# Side-chain swaps in a minibinder against a DUF3781 protein

The target is a DUF3781 domain-containing protein from Flavobacteriales.

Target sequence: MKNYKKELIDKIGYTELVYGRIKKKLTLDFTNDKIEELILAIISETDEHDFIKTGKNIYITDNIRNIRLTINSYTNRIITADKLNKIKNAKNKQIS

Starting binder sequence: NRERELRREIRDSFVILRYIFREDRNDFREGVRTVVRQYRGNRRIVRYFLNLLESFLEGRDPELSRFIRELRREYLQ

A model of the two together, with the target as the first chain:
Amino acid sequence: MKNYKKELIDKIGYTELVYGRIKKKLTLDFTNDKIEELILAIISETDEHDFIKTGKNIYITDNIRNIRLTINSYTNRIITADKLNKIKNAKNKQIS
Amino acid sequence: NRERELRREIRDSFVILRYIFREDRNDFREGVRTVVRQYRGNRRIVRYFLNLLESFLEGRDPELSRFIRELRREYLQ
Repeated sequence: MKNYKKELIDKIGYTELVYGRIKKKLTLDFTNDKIEELILAIISETDEHDFIKTGKNIYITDNIRNIRLTINSYTNRIITADKLNKIKNAKNKQIS
Repeated sequence: NRERELRREIRDSFVILRYIFREDRNDFREGVRTVVRQYRGNRRIVRYFLNLLESFLEGRDPELSRFIRELRREYLQ
């Protein structure tokens, strides 16, 4: 199996539009460099076996930060980042 | 070649703009302006971009279609 995590870390790209989109979707007041650091940390810290390719996109879900990345698998350019906090609250009630 | 790379960049931005279109029409207009200004010295690339947008907006949003025609007039003369 190819090491897609290392390739993605080396080649991930950002369009001019995506910085503003990520800041808005994640409610962050970060510089562009801080956005890139966050994205690389999520890719680095997520097990490659948990990267999910669906169609043209790779989805990387960071359950600690509650962030999912969507990346174009052909160009290695990030499309968006989303917060995923709603589902975890429902699962916690099942235990008690 | 360089033109093919720029067309690829335009298509990547267009993917993002389709998501923005569903969320906020004002953010869409600002995103379109950002891309046009980024490539304003390259008329072929700007025309390619605006053609994609007009095709996408056809039958969907007449106000945004007018906005695109105004940008075409402003940047492509």

All structures and outcomes described here are model predictions, and none has been measured in an experiment.

## 1. F21V

The F21V variant is more likely to bind than the starting design, by the model. Neither side chain at this helix 1 position makes steady contact with the target, so the contacts do not explain the gain. The variant becomes the reference, the best design so far, on which further swaps are made.

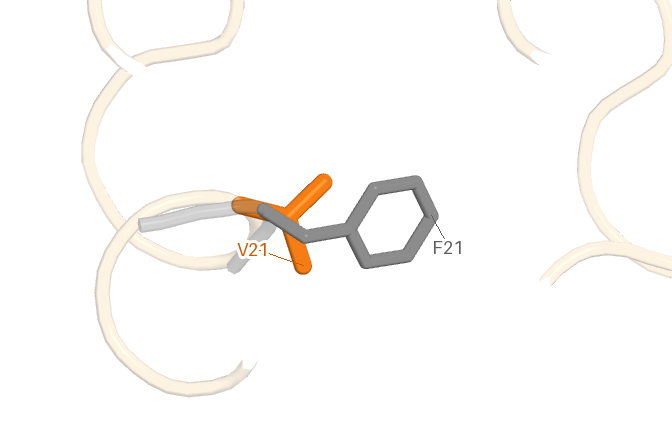
F21V, with the old side chain in gray and the new in orange; target residues, blue in close-ups, are too distant to appear here. Only one of the repeated predictions is pictured each time, with dashes for its possible hydrogen bonds; the description keeps to bonds found in a majority of the models.

## 2. D12E and Q38K

Together, D12E and Q38K are expected to give a much weaker binder. Binder D12 hydrogen-bonds to target N72 and T75, rests against I79 and forms a salt bridge with R77. The longer E12 keeps the bridge and touches target T15 but loses the rest. Binder K38 gains a salt bridge with target E16, which apparently does not compensate. Neither swap is kept.

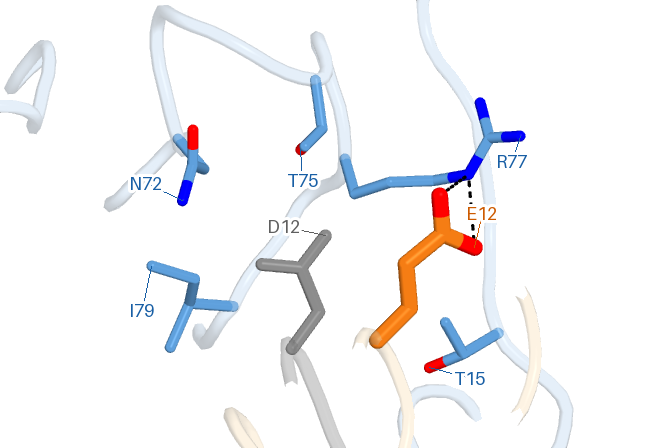
D12E among target T15, N72, T75, R77 and I79.

## 3. D12A and I16R

With D12A and I16R, the design is far less likely to bind, by the model, and is dropped. No reliable bound arrangement emerges. Alanine removes the carboxylate of binder D12, while arginine puts a charge where binder I16 meets the nonpolar target residues L17, V18 and I79. Either change could be responsible.

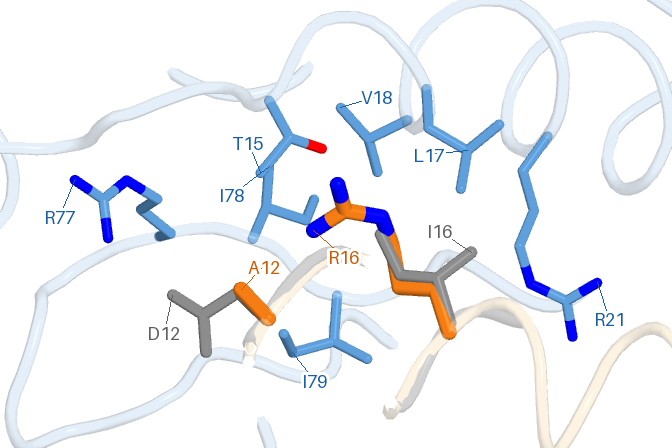
D12A and I16R, overlaid on the reference pose near target L17, V18, R77 and I79.

## 4. I20T and E70R

The variant carrying I20T and E70R is expected to be a stronger binder, and it becomes the reference. Binder I20 lies against target R21, whereas threonine, with its hydroxyl group, hydrogen-bonds to it. Binder position 70, in helix 4, has no steady target contact before or after. The new bond may help, but neither swap is tested alone.

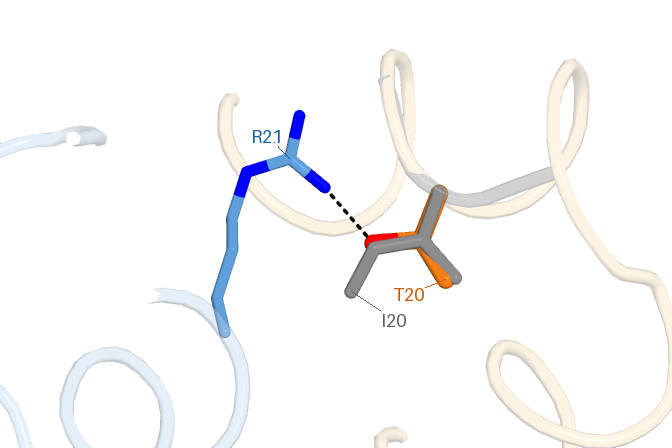
I20T beside target R21, with the earlier binder overlaid on the new pose.

## 5. E5A and T20D

Combining E5A with T20D makes binding much less likely, by the model, so the reference stands. Binder position 20 trades its hydrogen bond to target R21 for a salt bridge, while A5 loses the bridge that E5 makes with target R77. Binder Y19 gains contact with target T80, and binder D12 loses target I79. The losses around R77 and I79 may outweigh the gains, or aspartate may fit poorly.

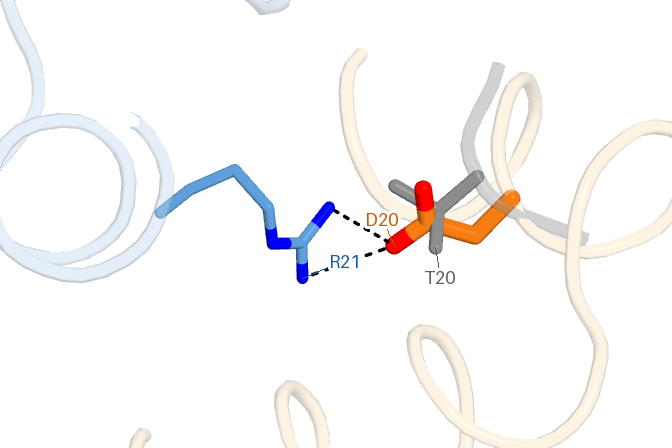
T20D next to target R21, with the earlier binder superimposed on the new pose.

## 6. S13D and R22G

A weaker binder is expected from S13D with R22G, and both are set aside. Binder S13 only grazes target T15 and L17, while D13 presses against both and hydrogen-bonds to T15. These added contacts do not explain the decline. Binder position 22 has no steady target contact, but glycine there could destabilize helix 1, and a charge beside the target's leucine may also be costly.

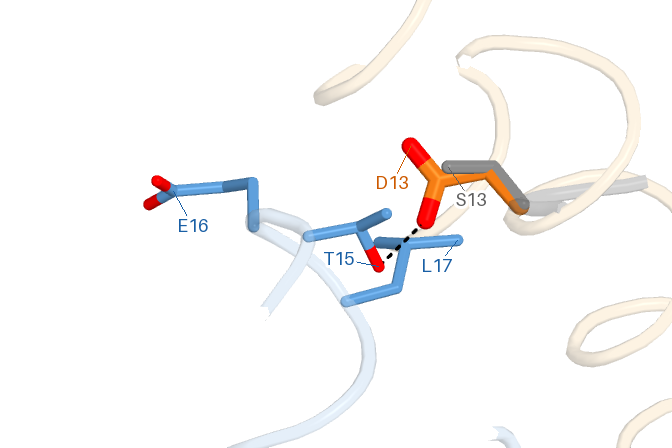
S13D with target T15, E16 and L17.

## 7. V15D

On its own, V15D leaves the design far less likely to bind, by the model, and is not retained. Binder V15 lightly touches target I79, whereas D15 forms a salt bridge with target K56. That bridge probably fails to repay the cost of drawing a carboxylate out of water beside a nonpolar surface.

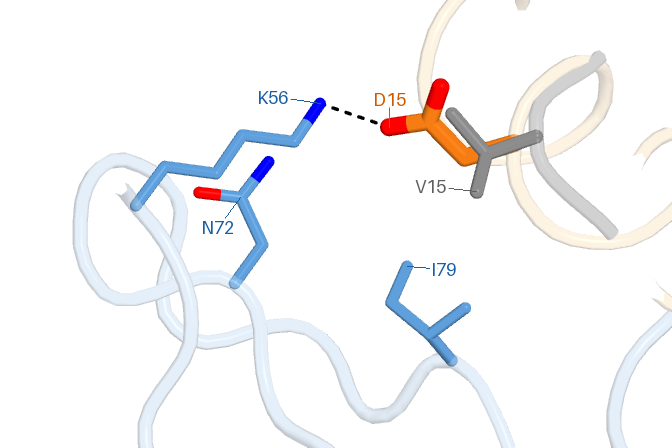
V15D near target K56, N72 and I79.

## 8. T20F and T34A

The T20F and T34A pair is expected to make a much weaker binder and is discarded. Binder F20 lies against target R21 without threonine's hydrogen bond. In helix 2, the small A34 hardly reaches target L17, against which T34 sits. Lost polar contact, added bulk and poorer coverage of the leucine could all contribute.

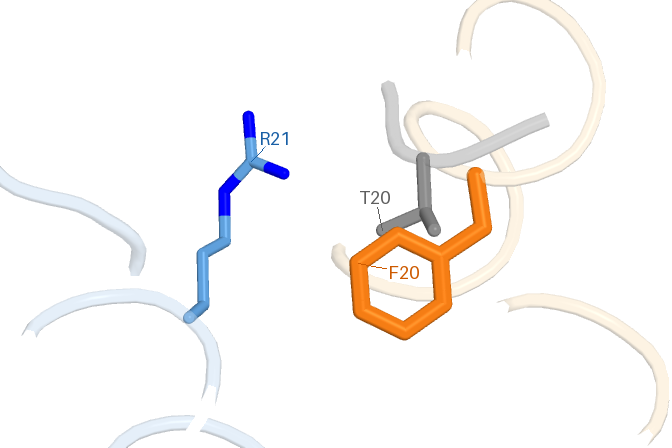
T20F beside target R21.

## 9. E9D and R22A

With E9D and R22A, binding is less likely, by the model, and the reference is unchanged. The shorter binder D9 preserves the salt bridge to target R77 but no longer packs along its side chain. This suggests that reach matters as well as charge, although R22A could affect the binder itself without touching the target.

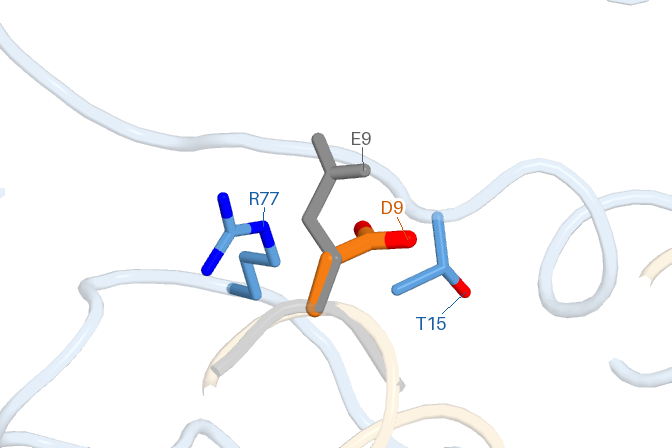
E9D with target T15 and R77.

## 10. R8F

The single swap R8F is expected to yield a far weaker binder and is rejected. Binder R8 only brushes target R77, yet with F8 the model finds no dependable placement on the target. So light a contact does not explain the loss, though an aromatic ring may be ill suited to this polar edge.

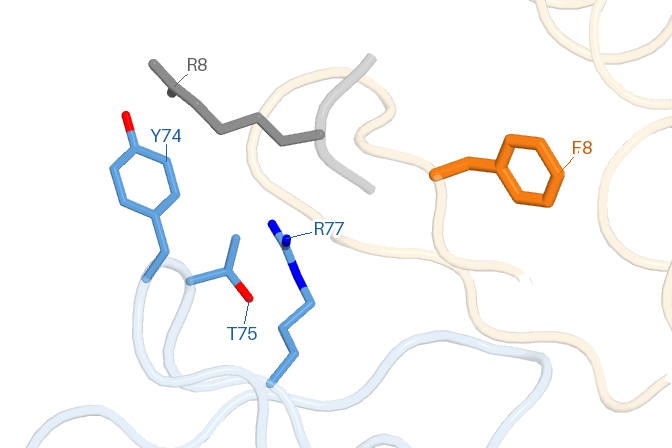
R8F, overlaid on the reference pose near target Y74, T75 and R77.

## 11. F14V

After F14V, the design is about as likely to bind as the reference, by the model. Neither side chain engages the target steadily, which is consistent with binder position 14 tolerating a smaller nonpolar residue. The swap is not carried forward.

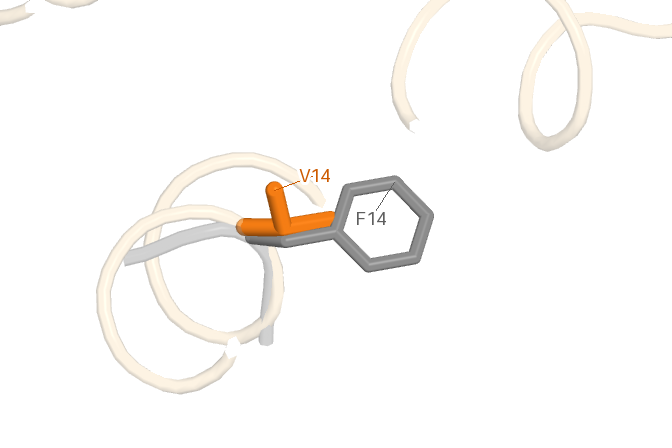
F14V, with no target residue near enough to be drawn.

## 12. D12T and Y19V

Pairing D12T with Y19V is expected to produce a much weaker binder, and neither is kept. Binder T12 touches target T15 and R77 but lacks the salt bridge and the hydrogen bonds to N72 and T75. Binder V19 still meets target R21, but both swapped positions lose target I79. The polar and nonpolar losses plausibly add up.

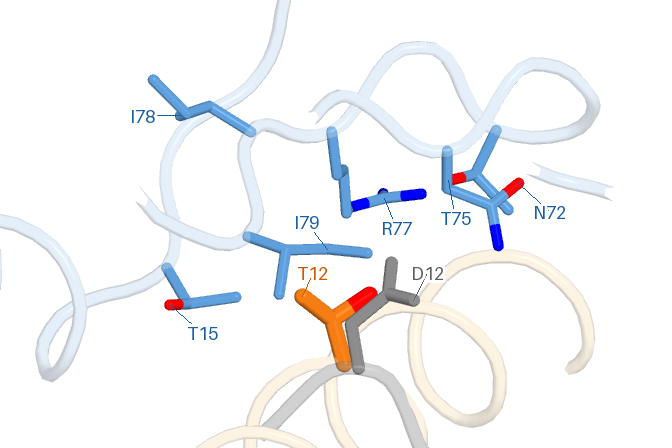
D12T among target T15, N72, T75, R77 and I79.

## 13. E9W and D12I

The E9W and D12I variant is far less likely to bind, by the model, and is dropped. Binder W9 lies against target R77, and binder I12 against target T15, N72, T75 and R77. Both positions lose their salt bridges to R77, and isoleucine cannot make aspartate's hydrogen bonds. Packing appears to be a poor substitute for polar partners on this patch.

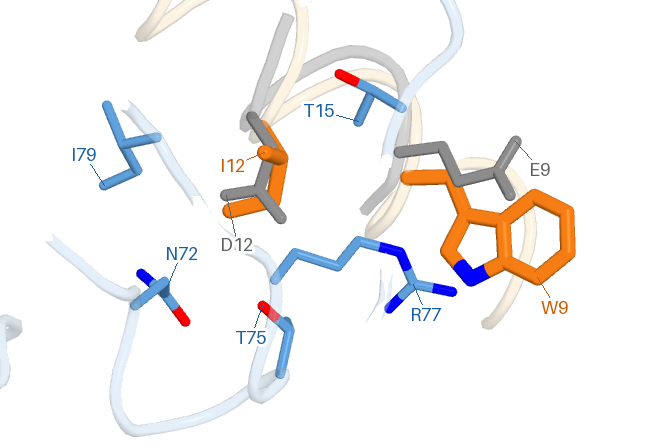
E9W and D12I with target T15, N72, T75, R77 and I79.

## 14. R8Q and G31N

A stronger binder is expected from R8Q with G31N, and this variant becomes the reference. Binder Q8 grazes target R77 as R8 does, but without a like charge. Binder N31 rests against target L17, which glycine scarcely reaches. Reduced repulsion, fuller packing or a steadier helix 2 could each help. The gain comes even though binder I16 loses target I79 and binder E23 loses its bridge to target K25.

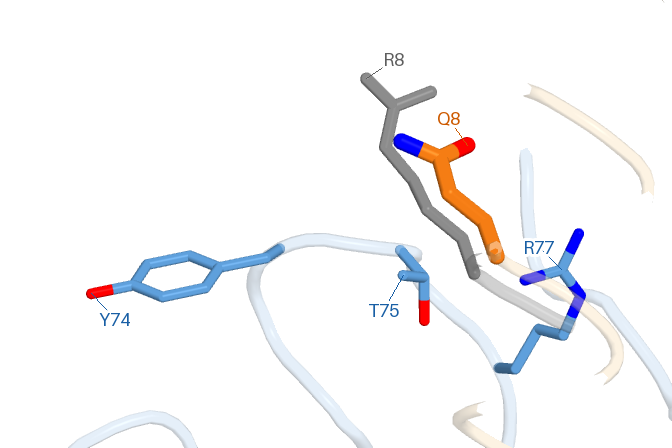
R8Q near target Y74, T75 and R77.

## 15. V15D and T20V

V15D combined with T20V makes the design less likely to bind, by the model, so the reference stays. Binder D15 keeps valine's contact with target I79 and adds a salt bridge to K56. Binder T20 has no steady contact in this reference, whereas V20 leans on target R21, and binder I16 and Y19 both gain target I79. This packing may explain why the loss is milder than for V15D alone, though the reference also differs.

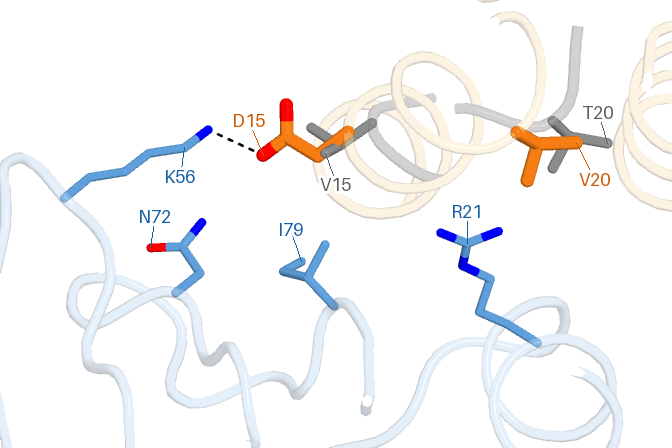
V15D and T20V with target R21, K56, N72 and I79.

## 16. V35E

V35E is expected to give a much weaker binder and is not adopted. Binder E35 contacts target L17 just as valine does, but probably pays for bringing a charge against the leucine. New contacts from binder I16 and Y19 to target I79, and from binder E23 to target K25, do not offset the loss.

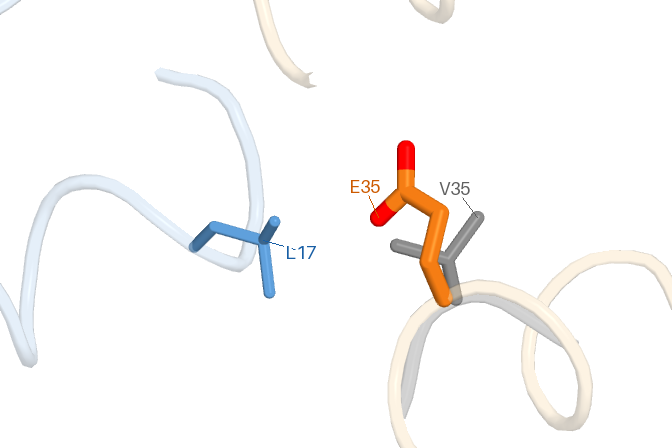
V35E beside target L17.

## 17. V15D and R18A

With V15D and R18A, binding is much less likely, by the model, and both swaps are dropped. Binder D15 exchanges packing against target I79 for the salt bridge to K56, while binder position 18 makes no steady target contact in either form. Given variant 7, the aspartate is the likelier cause.

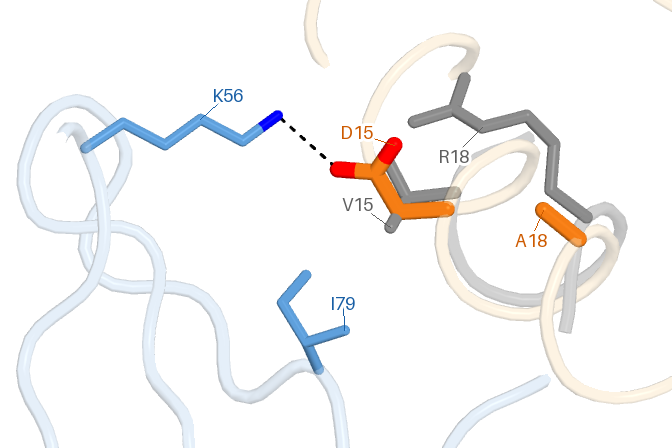
V15D and R18A, shown with target K56 and I79.

## 18. N1S and V15D

The variant with N1S and V15D is expected to be a far weaker binder and is set aside. The binder's first residue has no steady target contact before or after. D15 again bridges to target K56 and loses I79, supporting the inference that binder position 15 is better left nonpolar.

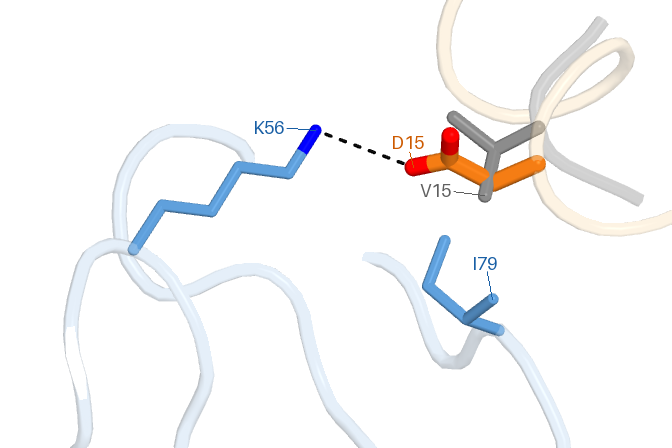
V15D beside target K56 and I79.

## 19. S13Y and I16S

Together, S13Y and I16S leave the design far less likely to bind, by the model, and the reference stands. The complex cannot be placed with confidence. Serine is probably too small and polar to replace binder I16 against target L17, V18 and R21, while tyrosine may crowd target T15 and L17.

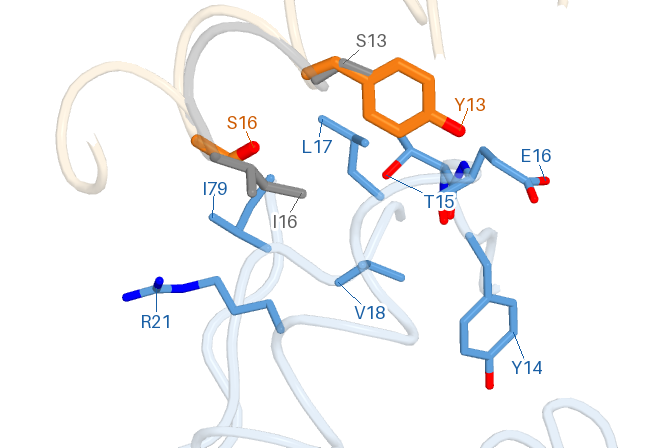
S13Y and I16S, overlaid on the reference pose near target T15, L17, V18 and R21.

## The resulting design and what the target favors

The best design overall is variant 14, which carries R8Q, I20T, F21V, G31N and E70R. It is far more likely to bind than the starting design, by the model, and its interface is predicted with confidence.

Final binder sequence: NRERELRQEIRDSFVILRYTVREDRNDFRENVRTVVRQYRGNRRIVRYFLNLLESFLEGRDPELSRFIRRLRREYLQ

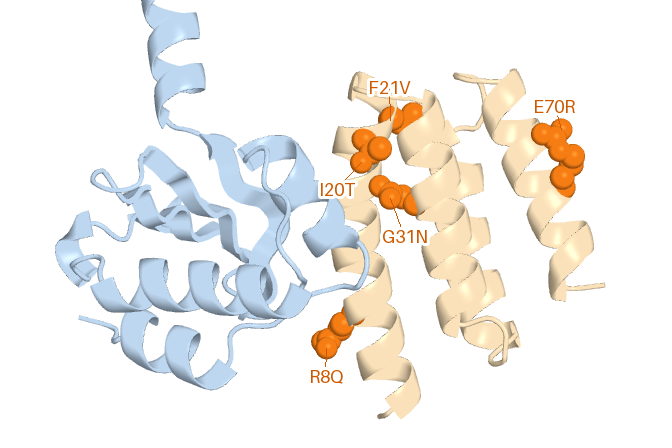
The final complex, with the target in pale blue, the binder in pale orange and side chains that differ from the start as orange spheres.

At the target's polar patch, the predictions favor aspartate at binder position 12, where it reaches target N72, T75 and R77, with glutamate nearby at binder position 9. Every replacement of D12 fares much worse, although each comes with a second swap. The acidic binder residues E23 and D27 pair with target R21 and K24, respectively, but are never varied.

On the nonpolar surface, the predictions favor binder V15 against target I79 and binder I16 against target L17 and V18. Target L17 is best surrounded by uncharged side chains, here the binder's own L17, N31, T34 and V35. At the edge, neutral polar residues at binder positions 8 and 20 accompany gains, though only in paired swaps.

The predictions argue against an acidic residue at binder position 15 or 35 and phenylalanine at position 8, and, less directly, against a charged or small polar residue at position 16. They favor preserving the D12 network and the nonpolar packing over adding a salt bridge at the expense of either.